# Reading a nanobody interface, residue by residue

The surface we were looking at was mostly helical: a patch of leucines, alanines and a phenylalanine, with a histidine and an arginine among its polar neighbours. It belonged to our target, a DUF2513 domain-containing protein from Pseudomonas, and the binder covering it was a 120-residue nanobody. All the structures and outcomes here were computed from predicted interfaces, not measured.

Here was the target: MDIEHNAKNLLFLIAQLSADHPKSSAQLHGKPDDVLAGLRQLHLLHLITGTITHGSIKDPLGYQWASAENILLTKRGEAFKPV

And here was the starting binder: EVQLVESGGGLVKPGGSLRLSCAASGFTSSSYIMAWFRQAPGKEREFVSAILSGGNTFYADSVKGRFTISRDNAKNSLYLQMNSLRAEDTAVYYCAAFLSDGGGRAFDYWGQGTLVTVSS

Predicted complex (target, then binder):
Amino acid sequence: MDIEHNAKNLLFLIAQLSADHPKSSAQLHGKPDDVLAGLRQLHLLHLITGTITHGSIKDPLGYQWASAENILLTKRGEAFKPV
Amino acid sequence: EVQLVESGGGLVKPGGSLRLSCAASGFTSSSYIMAWFRQAPGKEREFVSAILSGGNTFYADSVKGRFTISRDNAKNSLYLQMNSLRAEDTAVYYCAAFLSDGGGRAFDYWGQGTLVTVSS
């Protein structure tokens, strides 16, 4: 996975999220696999919370995500939003 | 305990350059974000740039192409190279470290800030 493209994708995802209006992974813009990979990275960094459904495929970061629900920015995640 | 100390702020003319440094101590986490934020008078603090423990970087659109974040792991220091400075870059710049432990706890540390003034 291209680390630079994943970092750009993370800011794109953060811009679509909020601390008070939960969203599902299906409601986010972007290629579905990229959205799920980016959300997993945001979760590992404690930038979001949510209810995760794991798939069966494993990579070095753990099981890939099949979907996510109730996605909200943490206070840490909110700091990264554009003003 | 983590301590962050910024330096390198000052007065610079538009179009000029400045390099900010952040000395970090007490830093033991292998999973982290180090970042620069800024706050102009009368405005909310805003994200500028970050670097992840794995080396990935990202930038706010307003500074992309002009600012470069980097880290020297040997010196445990974070840098922000600021080129093509503009009046709107005037702000107090803060270094931040966002750490996680293996138990899922989050620990956020902030420096006291260094003032950058861009004025003709």
């Amino acid at each position: 996975m291209d680390i630079e493209h994943n970092a750009k994708n993370l800011l794109f995802l953060i811009a679509q999220l909020s601390a008070d209006h939960p969203k599902s992974s299906a409601q986010l813009h972007g290629k579905p696999d990229d959205v799920l990979a980016g959300l997993r990275q945001l979760h590992l960094l404690h930038l979001i919370t949510g209810t995760i459904t794991h798939g069966s495929i494993k990579d070095p970061l753990g099981y890939q995500w099949a979907s996510a629900e109730n996605i909200l920015l943490t206070k840490r995640g909110e700091a990264f939003k554009p003003v | 305990e983590v301590q962050l100390v910024e330096s390198g702020g000052g007065l610079v003319k538009p179009g000029g350059s400045l390099r900010l440094s952040c000395a970090a101590s007490g830093f033991t986490s292998s999973s982290y974000i180090m970042a620069w934020f800024r706050q102009a008078p009368g405005k909310e603090r805003e994200f500028v740039s970050a670097i992840l423990s794995g080396g990935n970087t990202f930038y706010a659109d307003s500074v992309k192409g002009r600012f470069t974040i980097s880290r020297d792991n040997a010196k445990n220091s974070l840098y922000l190279q600021m080129n093509s400075l503009r009046a709107e870059d005037t702000a107090v710049y803060y270094c931040a470290a966002f750490l996680s432990d293996g138990g899922g706890r989050a620990f956020d540390y902030w420096g006291q800030g260094t003032l950058v003034t861009v004025s003709s």

Numbering ran sequentially along each chain, without an antibody scheme. A script chose the substitutions, always in the binder, and each candidate was built on the best design so far.

## 1. p.Asp108Gln

Our first stop was CDR3, the binder's third variable loop, where Asp108 formed a salt bridge with target Arg76. With p.Asp108Gln in place, the binder was predicted to hold the target far more loosely. No reliable pose emerged, probably because neutral glutamine could not replace the charge pairing. The starting design stayed.

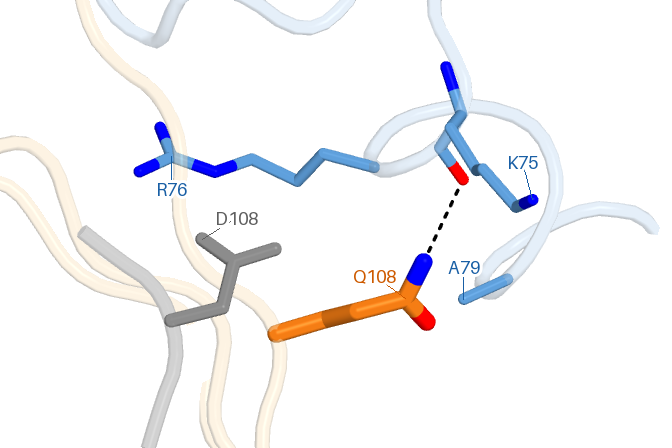
The p.Asp108Gln site beside target Lys75, Arg76 and Ala79, with the old side chain gray, the new one orange and target residues blue. Only one of the repeated predictions is pictured each time, with dashes for its possible hydrogen bonds; the text counts only contacts that most of the models share.

## 2. p.Gly104Gln + p.Asp108Met

In the same loop, Gly104 grazed target His46, while Asp108 paired with target Arg76. On p.Gly104Gln + p.Asp108Met, predicted binding went sharply down. The binder could not be placed with confidence, and the pair was dropped. Losing the salt bridge may have been enough, though the two effects were not separated.

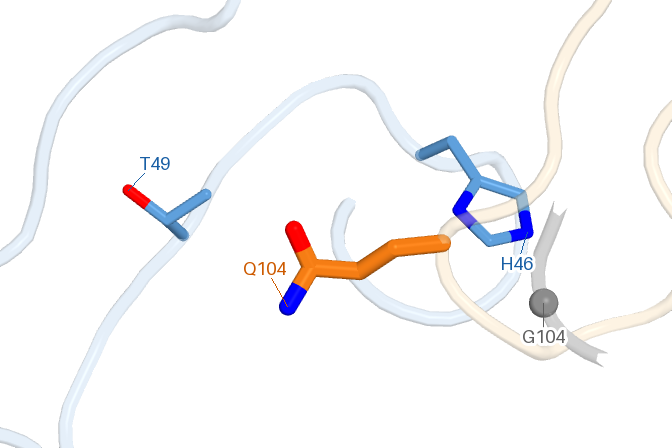
The p.Gly104Gln site, laid onto the earlier pose, near target His46 and Thr49.

## 3. p.Phe58Leu

Over in CDR2, Phe58 rested against target Ala7, Leu11 and Phe80. Compared with the best design so far, the binder carrying p.Phe58Leu showed a gain in predicted affinity, and it was carried forward.

Of those target contacts, leucine kept only Ala7. Binder Phe47 picked up target Leu11, while binder Asn56 lost its hydrogen bond to the backbone of target Ile3. Perhaps the smaller hydrophobic side chain let the surfaces settle together more comfortably.

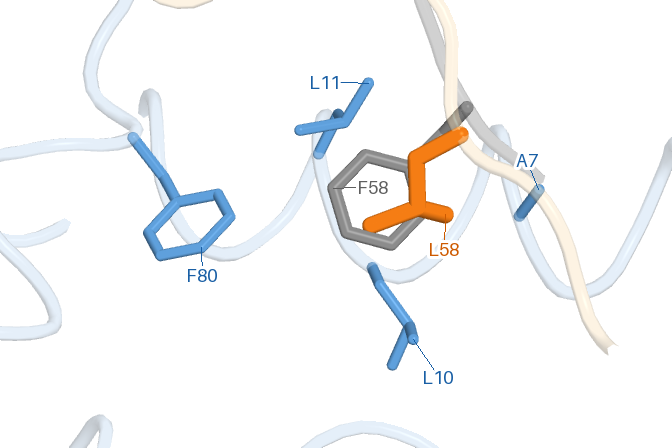
The p.Phe58Leu site among target Ala7, Leu10, Leu11 and Phe80.

## 4. p.Ile33Leu + p.Gly104Asn

Ile33, in CDR1, sat against target Leu45, Leu47 and Phe80, and binder Gly104 brushed target His46. Against this target, p.Ile33Leu + p.Gly104Asn made for a worse predicted binder and was set aside. Leu33 no longer reached target Leu47, and Asn104 still only brushed the histidine. Isoleucine's branching may have fitted the patch better, although losing glycine's flexibility could also have mattered.

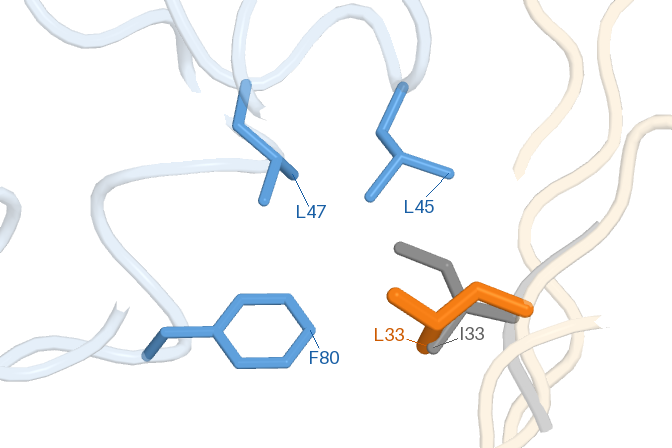
The p.Ile33Leu site with target Leu45, Leu47 and Phe80.

## 5. p.Leu52Trp + p.Leu58Arg

In CDR2, Leu52 touched target Leu45, and Leu58 touched target Ala7. With the best design so far as the baseline, p.Leu52Trp + p.Leu58Arg greatly lowered predicted affinity. There was no dependable pose, and both leucines stayed. Tryptophan's bulk or arginine's charge could each have been hard to accommodate against these nonpolar residues.

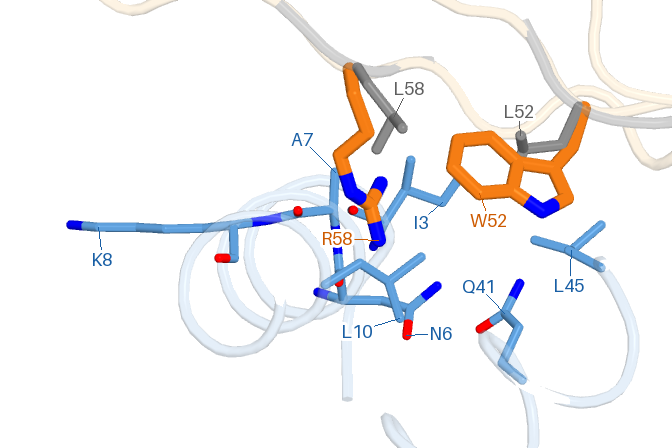
The p.Leu52Trp + p.Leu58Arg sites, laid onto the earlier pose, with target residues including Ala7, Leu10 and Leu45.

## 6. p.Phe98Met

Phe98, in CDR3, lay against target Arg76 and Phe80. Introduced into the best design so far, p.Phe98Met produced a large loss in predicted binding and was discarded. The binder's placement became uncertain. Methionine was hydrophobic too, which suggested that the flat aromatic ring itself suited the neighbouring arginine and phenylalanine.

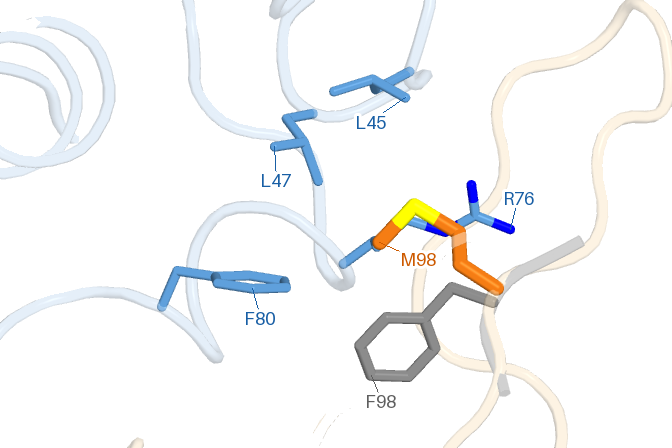
The p.Phe98Met site, laid onto the earlier pose, with target Leu45, Leu47, Arg76 and Phe80.

## 7. p.Leu58Tyr + p.Phe98Asp

Binder Leu58 contacted target Ala7, and binder Phe98 contacted target Arg76 and Phe80. Once p.Leu58Tyr + p.Phe98Asp went in, the binder was expected to bind much more loosely. No convincing pose remained, and neither change was kept. Removing the ring at 98 and adding bulk at 58 were both plausible causes.

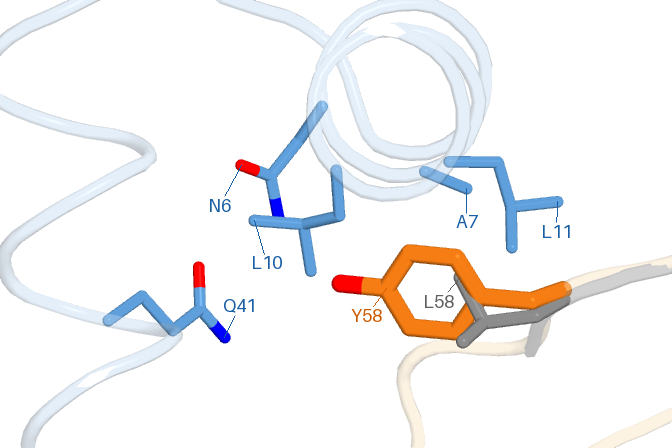
The p.Leu58Tyr site, laid onto the earlier pose, with target residues including Ala7, Leu10 and Leu11.

## 8. p.Ile33Thr + p.Asn56Tyr

Binder Ile33 met target Leu45, Leu47 and Phe80, while Asn56 in CDR2 skimmed target Ile3 and Asn6. For p.Ile33Thr + p.Asn56Tyr, computed binding went steeply down. The candidate had no trustworthy pose and was left behind. Threonine may have been too polar for the hydrophobic patch, or tyrosine too large for its site.

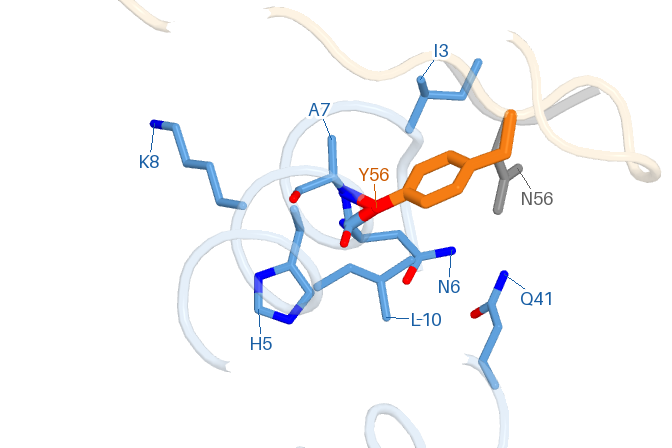
The p.Asn56Tyr site with target residues including Ile3, Asn6 and Ala7.

## 9. p.Ser100Val + p.Arg105Ser

Back in CDR3, Ser100 now made only glancing contact with target His46, and Arg105 had no steady partner on the target. Relative to the best design so far, the binder carrying p.Ser100Val + p.Arg105Ser gained predicted affinity, and both substitutions were kept.

Val100 packed against target Leu45 and His46, while Ser105 lightly touched that histidine. Valine plausibly extended the hydrophobic contact, but removing the arginine might also have helped.

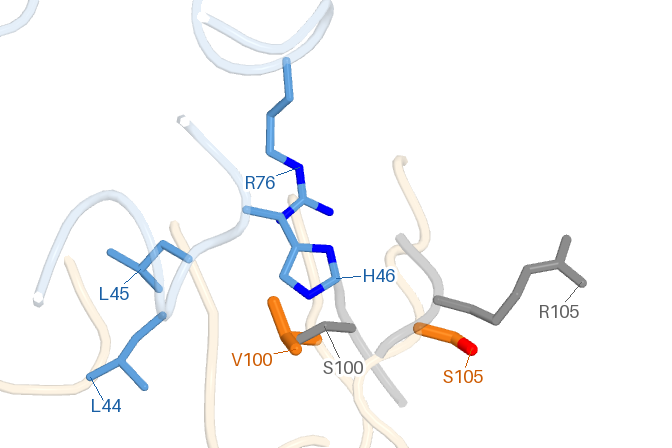
The p.Ser100Val + p.Arg105Ser sites with target Leu44, Leu45, His46 and Arg76.

## 10. p.Ile33Val + p.Asp108Asn

Binder Ile33 still covered target Leu45, Leu47 and Phe80, and binder Asp108 still bridged to target Arg76. In the prediction, p.Ile33Val + p.Asp108Asn made for a far worse binder. It lacked a credible pose and was rejected. Both changes were conservative in shape, yet one trimmed a packing side chain and the other erased a charge, and either could have been costly.

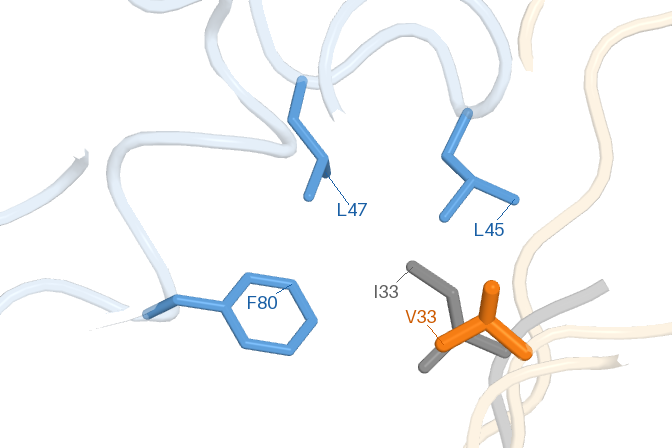
The p.Ile33Val site, laid onto the earlier pose, with target Leu45, Leu47 and Phe80.

## 11. p.Leu58Phe + p.Ala106Ser

By now, binder Leu58 reached target Ala7, Leu10 and Leu11, and Ala106 in CDR3 leaned on target His46. Taking the best design so far as the baseline, p.Leu58Phe + p.Ala106Ser lowered modelled affinity by a wide margin and was not retained. Phe58 touched the same residues, and Ser106 formed a hydrogen bond to the histidine. The contacts did not explain the loss, although candidate 3 had also favored leucine at 58.

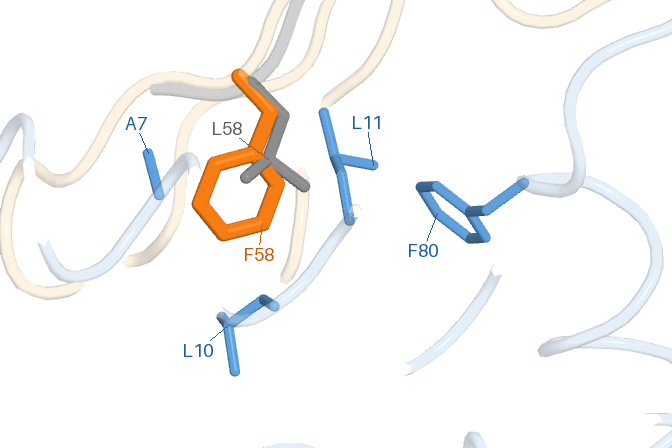
The p.Leu58Phe site among target Ala7, Leu10, Leu11 and Phe80.

## 12. p.Tyr32Phe + p.Phe107Tyr

Tyr32 in CDR1 just reached target Leu45, and Phe107 in CDR3 just reached target Arg76. Added to the best design so far, p.Tyr32Phe + p.Phe107Tyr produced a large loss in computed binding and was dropped. Phe32 kept its light contact, and Tyr107 made a backbone hydrogen bond to target Arg76. Nothing in those contacts accounted for the result.

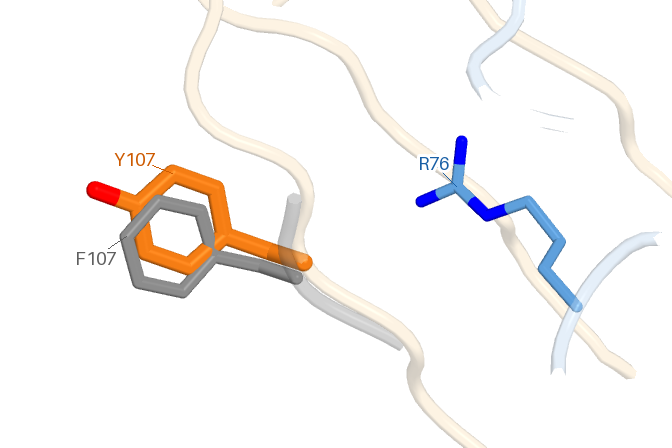
The p.Phe107Tyr site beside target Arg76.

## 13. p.Phe98Asp

This brought us back to binder Phe98, against target Arg76 and Phe80. With p.Phe98Asp alone, the binder was predicted to bind far more loosely. No clear pose emerged, and phenylalanine stayed. As with methionine, the missing ring was the likely problem, and a negative charge near the arginine apparently could not compensate.

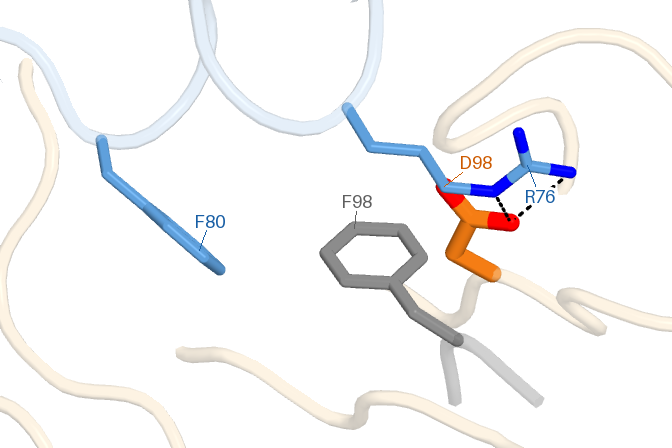
The p.Phe98Asp site with target Arg76 and Phe80.

## 14. p.Tyr32Arg + p.Asp108Tyr

Binder Tyr32 grazed target Leu45, and binder Asp108 supplied the salt bridge to target Arg76. On p.Tyr32Arg + p.Asp108Tyr, predicted binding fell a long way. The pose was unresolved, and the pair was discarded. Losing the acid was a likely cause, though arginine near a leucine may have added to the cost.

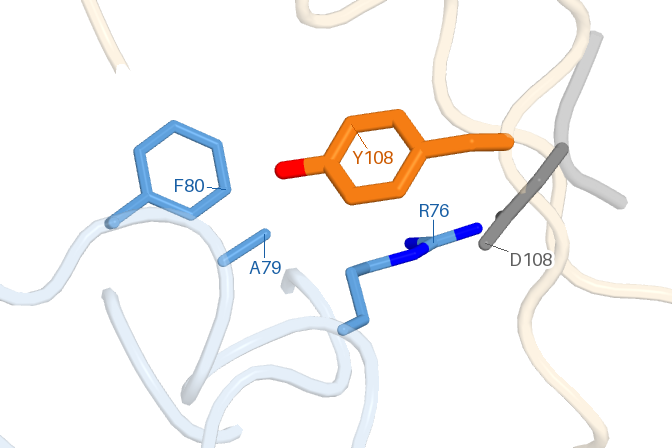
The p.Asp108Tyr site, laid onto the earlier pose, with target Arg76, Ala79 and Phe80.

## 15. p.Asp108Gln

Our first substitution then returned in the updated binder, where Asp108 still paired with target Arg76. Compared with the best design so far, the binder carrying p.Asp108Gln showed a large loss of predicted affinity. Again it could not be reliably placed, and aspartate stayed. The gains elsewhere had apparently not made the salt bridge dispensable.

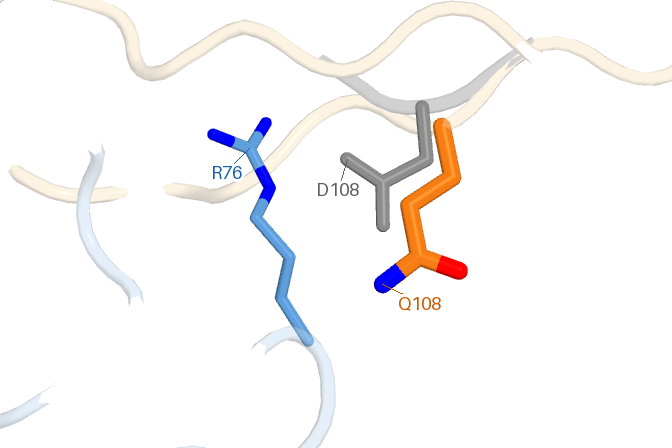
The p.Asp108Gln site, laid onto the earlier pose, beside target Arg76.

## 16. p.Tyr59Phe + p.Gly104Leu

Tyr59 in CDR2 brushed target Leu11, and binder Gly104 by now made a backbone hydrogen bond to target His46. Together, p.Tyr59Phe + p.Gly104Leu made for a much worse predicted binder, and neither was kept. Phe59 retained its faint contact, but Leu104 lost the hydrogen bond and only skimmed the histidine. Glycine may have allowed a loop shape that leucine resisted, though its effect was not isolated.

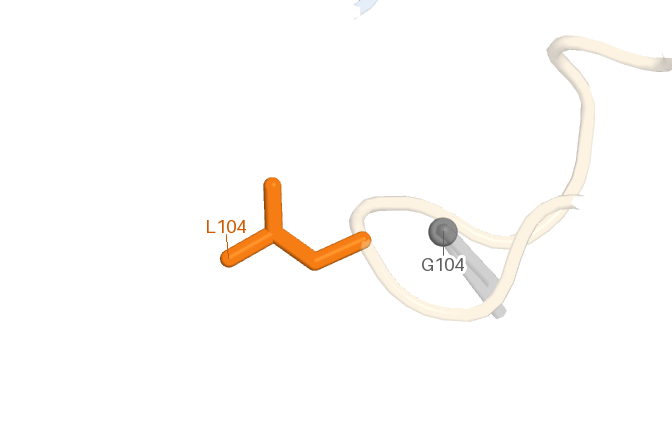
The p.Gly104Leu site, with the old binder laid onto the new pose and no target residue near enough to draw.

## 17. p.Leu58Val + p.Ala106Val

Binder Leu58 lay against target Ala7, Leu10 and Leu11, and binder Ala106 against target His46. Starting from the best design so far, p.Leu58Val + p.Ala106Val sharply lowered expected affinity. No dependable complex was found, and the pair was set aside. Valine might have been too short at 58, too bulky at 106, or both.

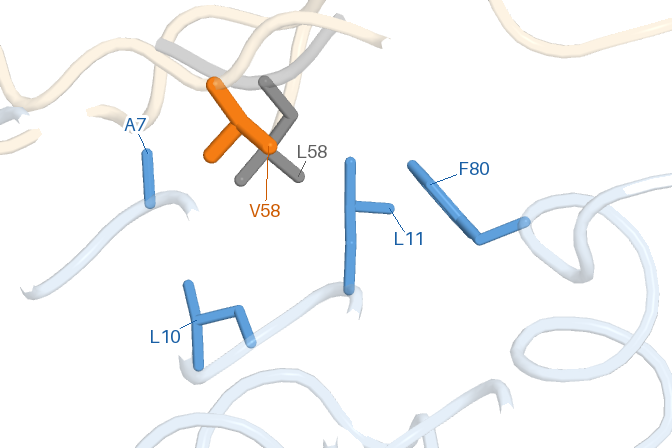
The p.Leu58Val site among target Ala7, Leu10, Leu11 and Phe80.

## 18. p.Leu52Lys + p.Leu58Gln

Binder Leu52 met target Leu45, while binder Leu58 met target Ala7, Leu10 and Leu11. Placed in the best design so far, p.Leu52Lys + p.Leu58Gln produced a heavy loss in modelled binding. The pose was uncertain, and the leucines remained. Charged and polar side chains were probably poor partners for this oily surface.

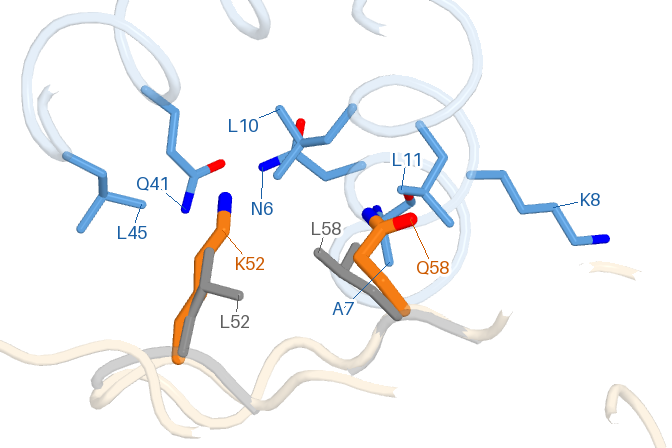
The p.Leu52Lys + p.Leu58Gln sites, laid onto the earlier pose, with target residues including Ala7, Leu10, Leu11 and Leu45.

## 19. p.Ser31Asn + p.Asn56Ile

Ser31 in CDR1 lightly touched target Leu45, and binder Asn56 grazed target Ile3, Asn6 and Gln41. Once p.Ser31Asn + p.Asn56Ile went in, the binder was predicted to bind more tightly, and both were carried forward.

Asn31 hydrogen-bonded to the backbone of target Leu44, and Ile56 packed against target Ala7, although binder Phe47 lost its packing against target Leu11. Either new contact could have driven the gain.

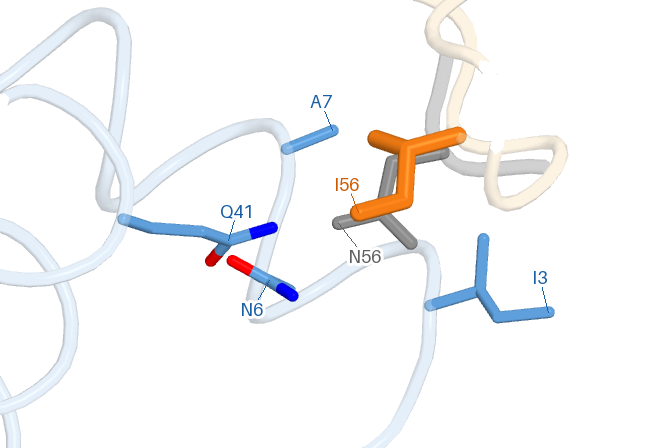
The p.Asn56Ile site with target Ile3, Asn6, Ala7 and Gln41.

## What this target wanted from a binder

The best design overall was this: EVQLVESGGGLVKPGGSLRLSCAASGFTSSNYIMAWFRQAPGKEREFVSAILSGGITLYADSVKGRFTISRDNAKNSLYLQMNSLRAEDTAVYYCAAFLVDGGGSAFDYWGQGTLVTVSS

It carried p.Ser31Asn + p.Asn56Ile + p.Phe58Leu + p.Ser100Val + p.Arg105Ser. Its predicted binding was far better than that of the starting design, with moderate confidence in the modelled interface.

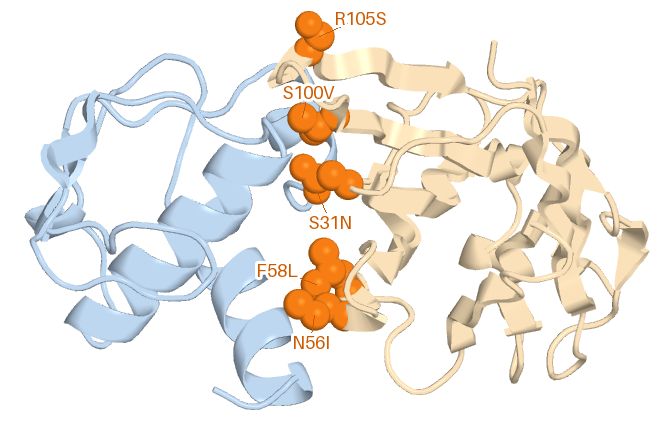
The whole final complex, with the target pale blue, the binder pale orange and side chains that differ from the start as orange spheres.

So what did the predictions favor? The clearest evidence came from single substitutions in the binder: an acidic Asp108 facing target Arg76, an aromatic Phe98 against target Arg76 and Phe80, and leucine over phenylalanine at 58, beside target Ala7 and Leu11.

More tentatively, paired substitutions favored aliphatic side chains at binder Ile33, Leu52 and Val100 around target Leu45, and at binder Ile56 against target Ala7. They also supported the binder's small Gly104 and Ala106 beside target His46, and its Asn31 reaching the backbone of target Leu44. Framework residues Phe37, Glu46 and Phe47 contacted target Ala79, Val83 and Phe80, respectively, but were never varied.

The predictions argued against neutralizing binder position 108 or removing the ring at 98 and, less directly, against charged, polar or oversized side chains at 52 and 58, or added bulk at 104 and 106. What they favored was closely fitted hydrophobic packing, with the salt bridge intact beside it.